# Reshaping a nanobody interface against the TnpV protein

Target, the TnpV protein: MKSIYEEADGTYTRQGDYKLPDLKIPTEREVKIGVWGQRYRRHLKQHHRIQYYNLLTAGTLNEHLAEVDQQAERLFQSLVSVLSKQENVTEDLKAKHPMEWVQKMNNIRNRVAEIVNNELIFV

Starting nanobody (VHH): QLQLVESGGGLVQAGGSMRLSCAASRNFVGLELGWHRQAPGKQRELVAKIQATVTEYADSVKGRFTISRDNTKNTVYLQMNSLKVEDTAVYYCAADDVNTDESYWGQGTQVTVSS

The site was a helical surface of TnpV, where nonpolar Leu75, Leu79, Val82 and Leu83 lay alongside polar Arg74, Ser78, Gln86 and Glu119. The nanobody engaged it mainly through CDR2, with support from CDR1, CDR3 and framework Arg69. Residues are numbered sequentially along each chain, not by an antibody convention. All structures and effects on binding were computed, not measured.

## CDR2 and the helical face

The first variant, p.Thr53Val, gave a predicted gain in affinity. In CDR2, Thr53 had only grazed the target's Ile115, whereas valine packed against it. Exchanging a hydroxyl for a methyl group probably suited this nonpolar neighbour while adding little bulk. The change was kept.

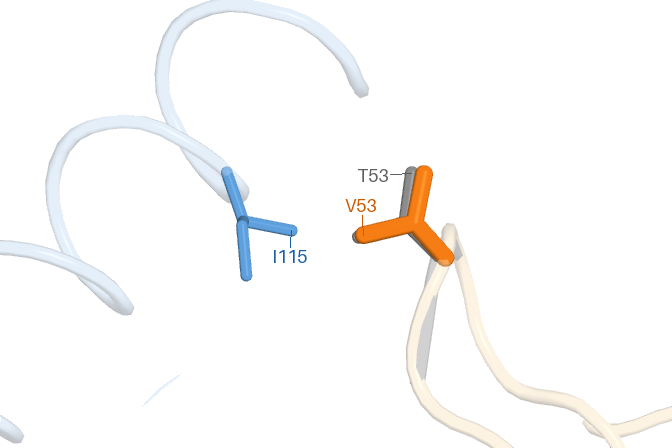
The p.Thr53Val change beside target Ile115, with the old side chain gray, the new one orange and the target's residues blue. Here and below, any dashes link polar atoms that lie close in one sampled model; the description keeps to bonds found in a majority of the models.

With p.Gln51Glu, predicted affinity decreased sharply. Gln51 of CDR2 had rested on target Leu75 and Leu79 and hydrogen-bonded to Ser78, but the variant could not be placed reliably. Burying a negative charge beside two leucines was a likely cost, and the change was dropped.

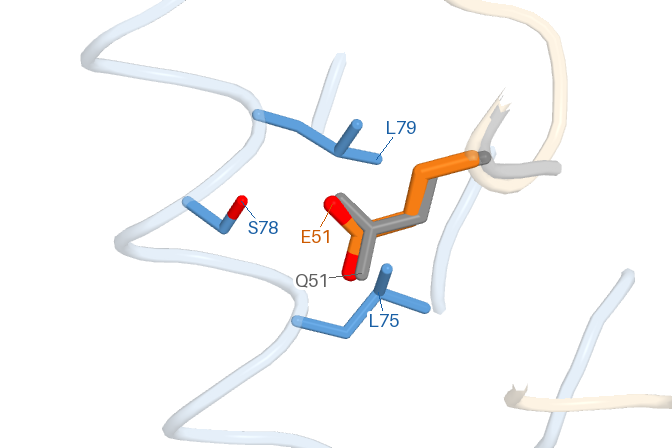
The p.Gln51Glu variant laid onto the earlier design's pose, with target Leu75, Ser78 and Leu79.

The p.Thr55Pro variant was expected to be a much weaker binder than the best design so far. The backbone of CDR2 Thr55 had formed a hydrogen bond with target Gln86. With proline, no dependable binding arrangement emerged, so the contacts left the cause open. Threonine stayed.

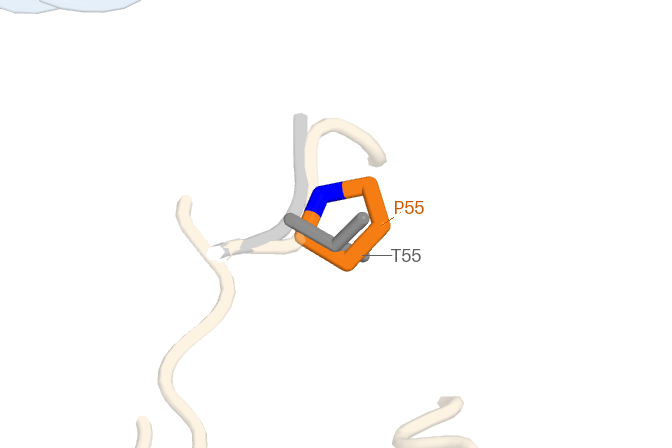
The p.Thr55Pro variant laid onto the earlier design's pose, with no target residue near enough to draw.

Combining p.Val53Trp/p.Asn99Trp produced a large predicted loss. Val53 had packed against target Ile115, while Asn99 in CDR3 had touched target Gln71 and made a backbone hydrogen bond with Arg74. The variant's position on the target was uncertain. One or both tryptophans may have been too bulky, but their effects could not be separated, and neither was kept.

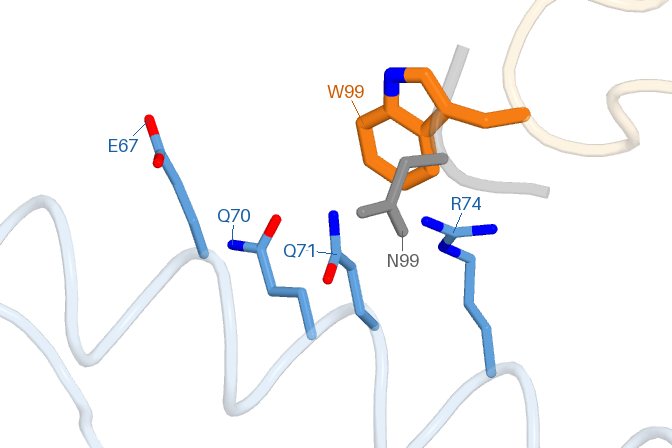
The p.Asn99Trp change with target Glu67, Gln70, Gln71 and Arg74.

Predicted affinity increased with p.Gln51Leu. Leucine gave up glutamine's hydrogen bond to target Ser78 and instead packed against that residue, along with Leu75 and Leu79. Elsewhere, binder Val29, Ala52 and Asn99 gained packing against target Leu120, Leu79 and Arg74, respectively, while binder Val54 and Glu56 drew away from target Val82. A well-fitted nonpolar side chain was apparently worth more here than the hydrogen bond. Leu51 was carried forward.

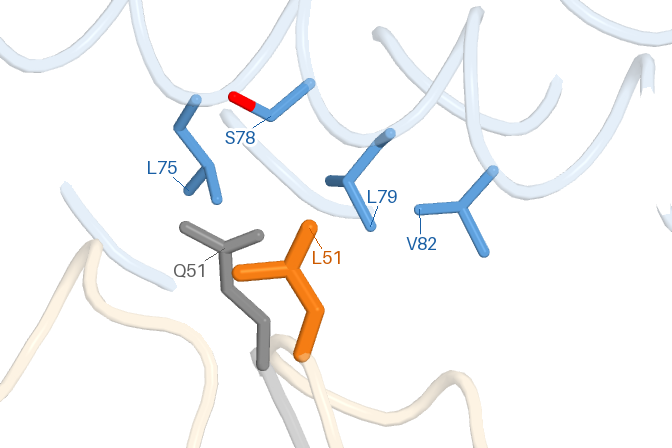
The p.Gln51Leu change among target Leu75, Ser78, Leu79 and Val82.

## CDR3 and its partner loops

The p.Val98Leu variant was expected to be a stronger binder. Valine in this CDR3 position had scarcely reached target Ser78, whereas the longer leucine settled against it. The binder's framework Asn71 also gained a hydrogen bond to target Glu119. A modest increase in reach plausibly improved the fit, and this became the best design so far.

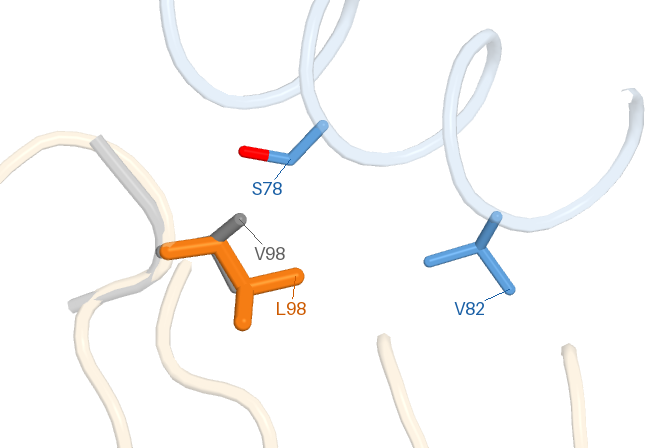
The p.Val98Leu change near target Ser78 and Val82.

For p.Leu51Lys/p.Asn99Tyr, the prediction was a large loss of affinity. Leu51 had lain against target Leu75, Ser78 and Leu79, and Asn99 had contacted target Arg74 and hydrogen-bonded to Ser78. No convincing complex was obtained. A charge at position 51 was a reasonable suspect, given the glutamate result, although tyrosine could also have contributed. Both changes were discarded.

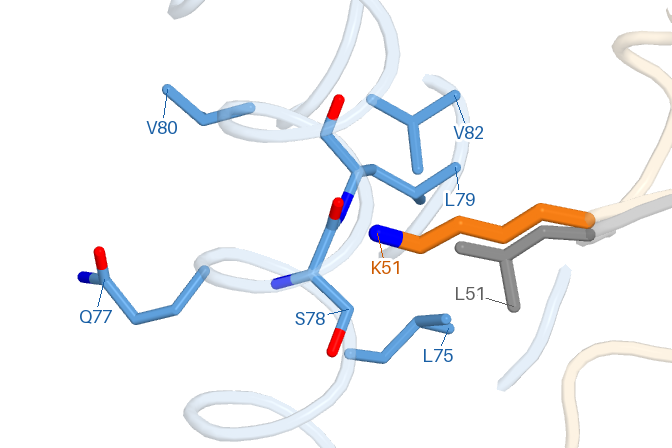
The p.Leu51Lys change laid onto the earlier design's pose, with target Leu75, Gln77, Ser78, Leu79, Val80 and Val82.

The pair p.Val29Ala/p.Asn99Val brought a predicted gain. In CDR1, alanine kept contact with target Glu119 but gave up Leu120 and a backbone hydrogen bond to Gln71. In CDR3, Val99 lost asparagine's hydrogen bond to target Ser78 and packed across Gln70, Gln71 and Arg74, polar residues whose carbon stems can support a nonpolar partner.

Backbone hydrogen bonds also appeared from binder Gly30 to target Glu119 and from binder Leu98 to target Arg74, and binder Glu56 returned to target Val82. Binder Ala52 lost target Leu79, and binder Asn71 lost its bond to Glu119. The loops seemed to have settled more favorably, though neither change could be credited alone. Both were kept.

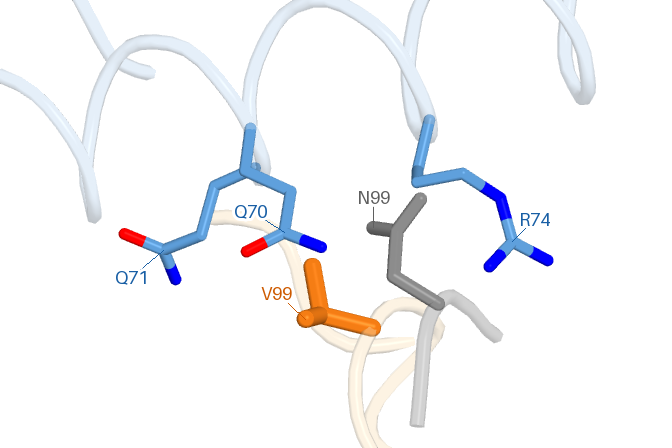
The p.Asn99Val change with target Gln70, Gln71 and Arg74, the old binder laid onto the new pose.

Predicted affinity decreased with p.Leu98Phe. By this stage, Leu98 packed against target Arg74 and Leu75. Phenylalanine preserved the backbone bond to Arg74 but leaned on Ser78 instead, and binder Ala29 gained a backbone hydrogen bond to target Gln71. The rigid ring probably fitted less well than the medium-sized leucine, which was retained.

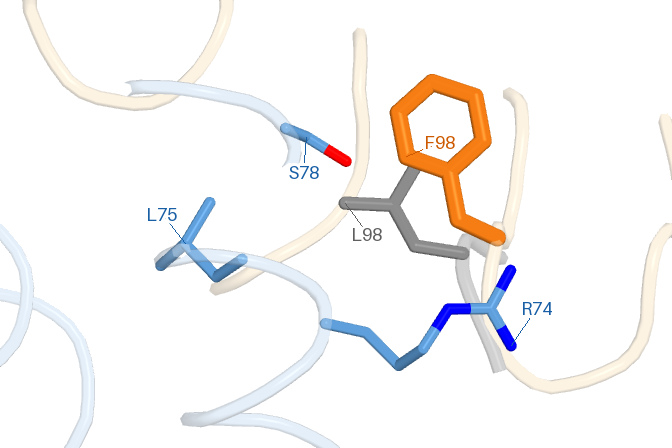
The p.Leu98Phe change beside target Arg74, Leu75 and Ser78.

## CDR1 and CDR2 around the target's leucines and Glu119

The p.Val54Ile change caused a large predicted loss. Val54 in CDR2 had nestled against target Leu79 and Leu83, whereas isoleucine made only glancing contact with these, Val82 and Gln86. A single extra carbon may have kept the loop from seating closely, since a larger side chain need not pack better. Valine stayed.

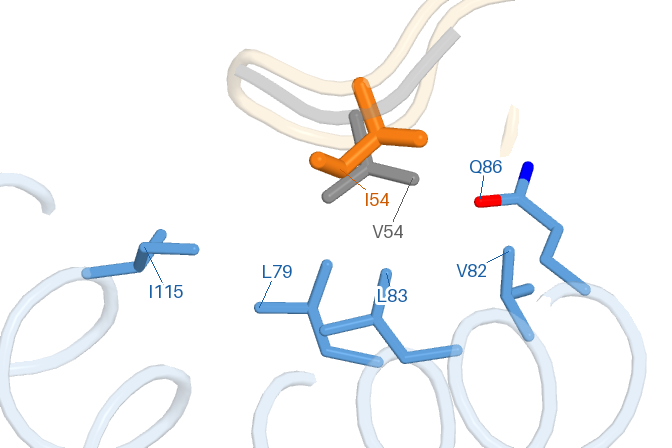
The p.Val54Ile change with target Leu79, Val82, Leu83, Gln86 and Ile115.

In CDR1, p.Phe28Leu was expected to make a much weaker binder. Phe28 had only brushed target Glu119, and leucine found no consistent contact. However, binder Ala29 and Gly30 both lost their hold on Glu119, and Val99 lost target Arg74. Phenylalanine may therefore have supported the loop's shape, and it was retained.

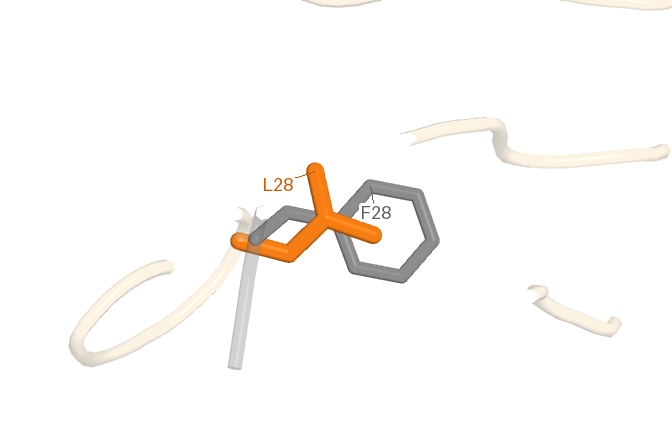
The p.Phe28Leu change, with no target residue close enough to draw.

A steep decrease in predicted affinity followed p.Ala52Tyr. The small CDR2 alanine had sat against target Glu119, and the tyrosine variant had no reliable placement. There was probably too little room for an aromatic ring, and the change was not adopted.

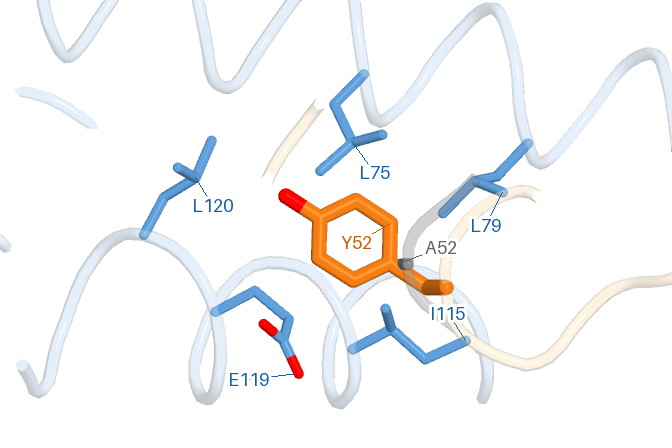
The p.Ala52Tyr change among target Leu75, Leu79, Ile115, Glu119 and Leu120.

The p.Leu51Trp variant showed a large predicted loss. Leucine's packing against target Leu75, Ser78 and Leu79 gave way to an uncertain complex. Tryptophan was largely nonpolar too, but presumably too big for this space, and it was set aside.

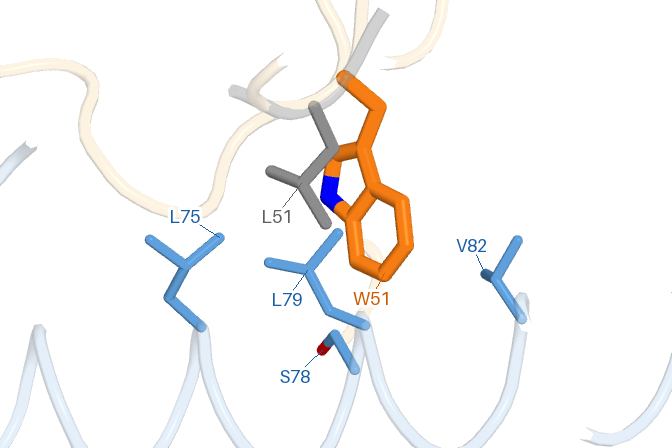
The p.Leu51Trp change with target Leu75, Ser78, Leu79 and Val82.

With p.Leu51Met, predicted affinity also decreased greatly. Methionine kept target Leu75 but contacted Glu119 in place of Ser78 and Leu79. Although binder Val54 gained target Val82, Ala29 lost target Glu119, and Leu98 lost both its packing and its backbone bond with target Arg74. This suggested that leucine's branched shape mattered as well as its hydrophobicity. Leu51 remained.

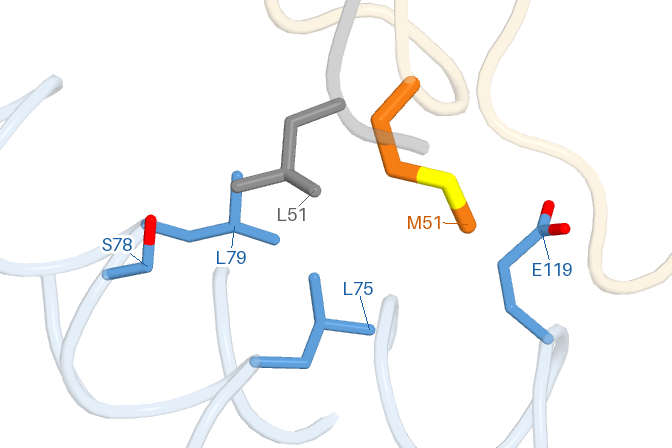
The p.Leu51Met change with target Leu75, Ser78, Leu79 and Glu119.

The p.Gly30Leu variant was expected to bind far more weakly. Leucine in this CDR1 position reached target Gln71 and Leu120, but glycine's backbone hydrogen bond to Glu119 disappeared. Binder Ala29, Glu56 and Leu98 also lost packing against target Glu119, Val82 and Arg74, respectively. Glycine's small size or flexibility probably allowed a close approach, and it was kept.

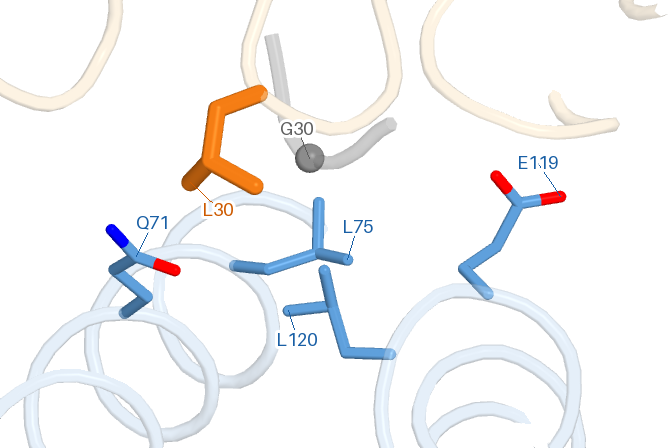
The p.Gly30Leu change near target Gln71, Leu75, Glu119 and Leu120.

## CDR2 beside the target's Val82 and Gln86

When p.Thr55Pro was tried again, on the best design so far, predicted affinity was essentially unchanged. Proline preserved the backbone hydrogen bond to target Gln86; although it lacks an amide hydrogen, its carbonyl can still accept a bond. The contrast with the earlier loss suggested that tolerance of proline depended on the rest of the interface. Thr55 stayed.

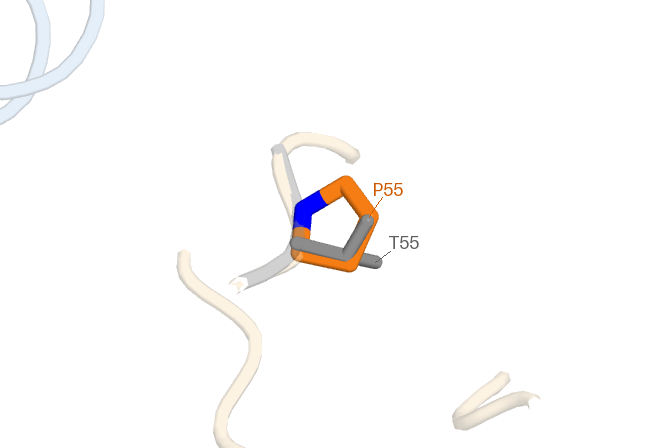
The p.Thr55Pro change, with no target residue near enough to be shown.

The p.Glu56Asp variant was expected to bind about as well as the best design so far. Glutamate had rested on target Val82, while the shorter aspartate only skimmed Gln86. That Val82 contact apparently contributed little, and the change was not carried forward.

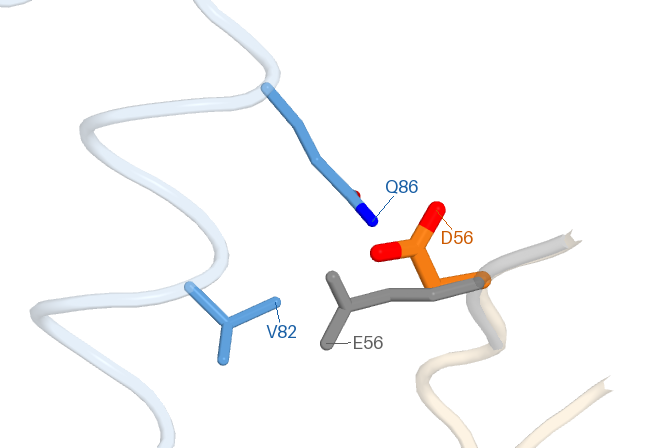
The p.Glu56Asp change beside target Val82 and Gln86.

## The interface as a whole

The best design overall carried p.Val29Ala/p.Gln51Leu/p.Thr53Val/p.Val98Leu/p.Asn99Val. Its interface was modelled with confidence, and it was expected to be a much stronger binder than the starting nanobody.

Final sequence: QLQLVESGGGLVQAGGSMRLSCAASRNFAGLELGWHRQAPGKQRELVAKILAVVTEYADSVKGRFTISRDNTKNTVYLQMNSLKVEDTAVYYCAADDLVTDESYWGQGTQVTVSS

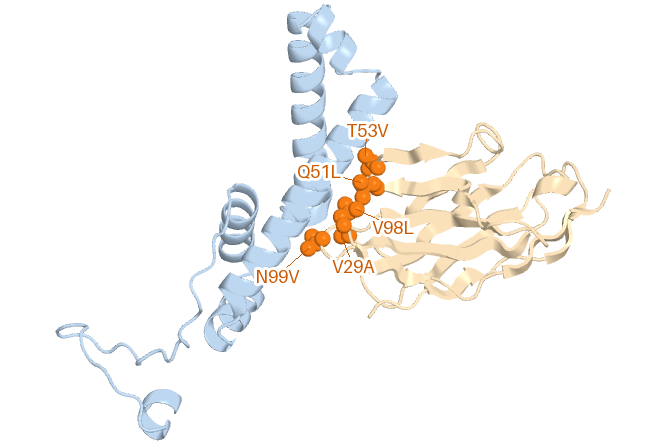
The final complex, with the target pale blue, the binder pale orange and side chains that differ from the start as orange spheres.

The predictions favored compact nonpolar side chains in CDR2: Leu51 against target Leu75, Ser78 and Leu79, Val53 against target Ile115, and Val54 against target Leu79 and Leu83. In CDR3, they favored Leu98 and Val99 around target Arg74, although Val99 was tested only together with Ala29. Target Glu119 was held by the binder's small Ala29 and Ala52, the Gly30 backbone and a salt bridge from Arg69, while the backbone at binder position 55 engaged target Gln86.

On the binder, the predictions argued against charge or a departure from leucine's shape at 51, extra bulk at 30, 52, 54 or 98, and trading Phe28 for leucine. They favored a close match in size and shape over simply adding hydrophobic surface.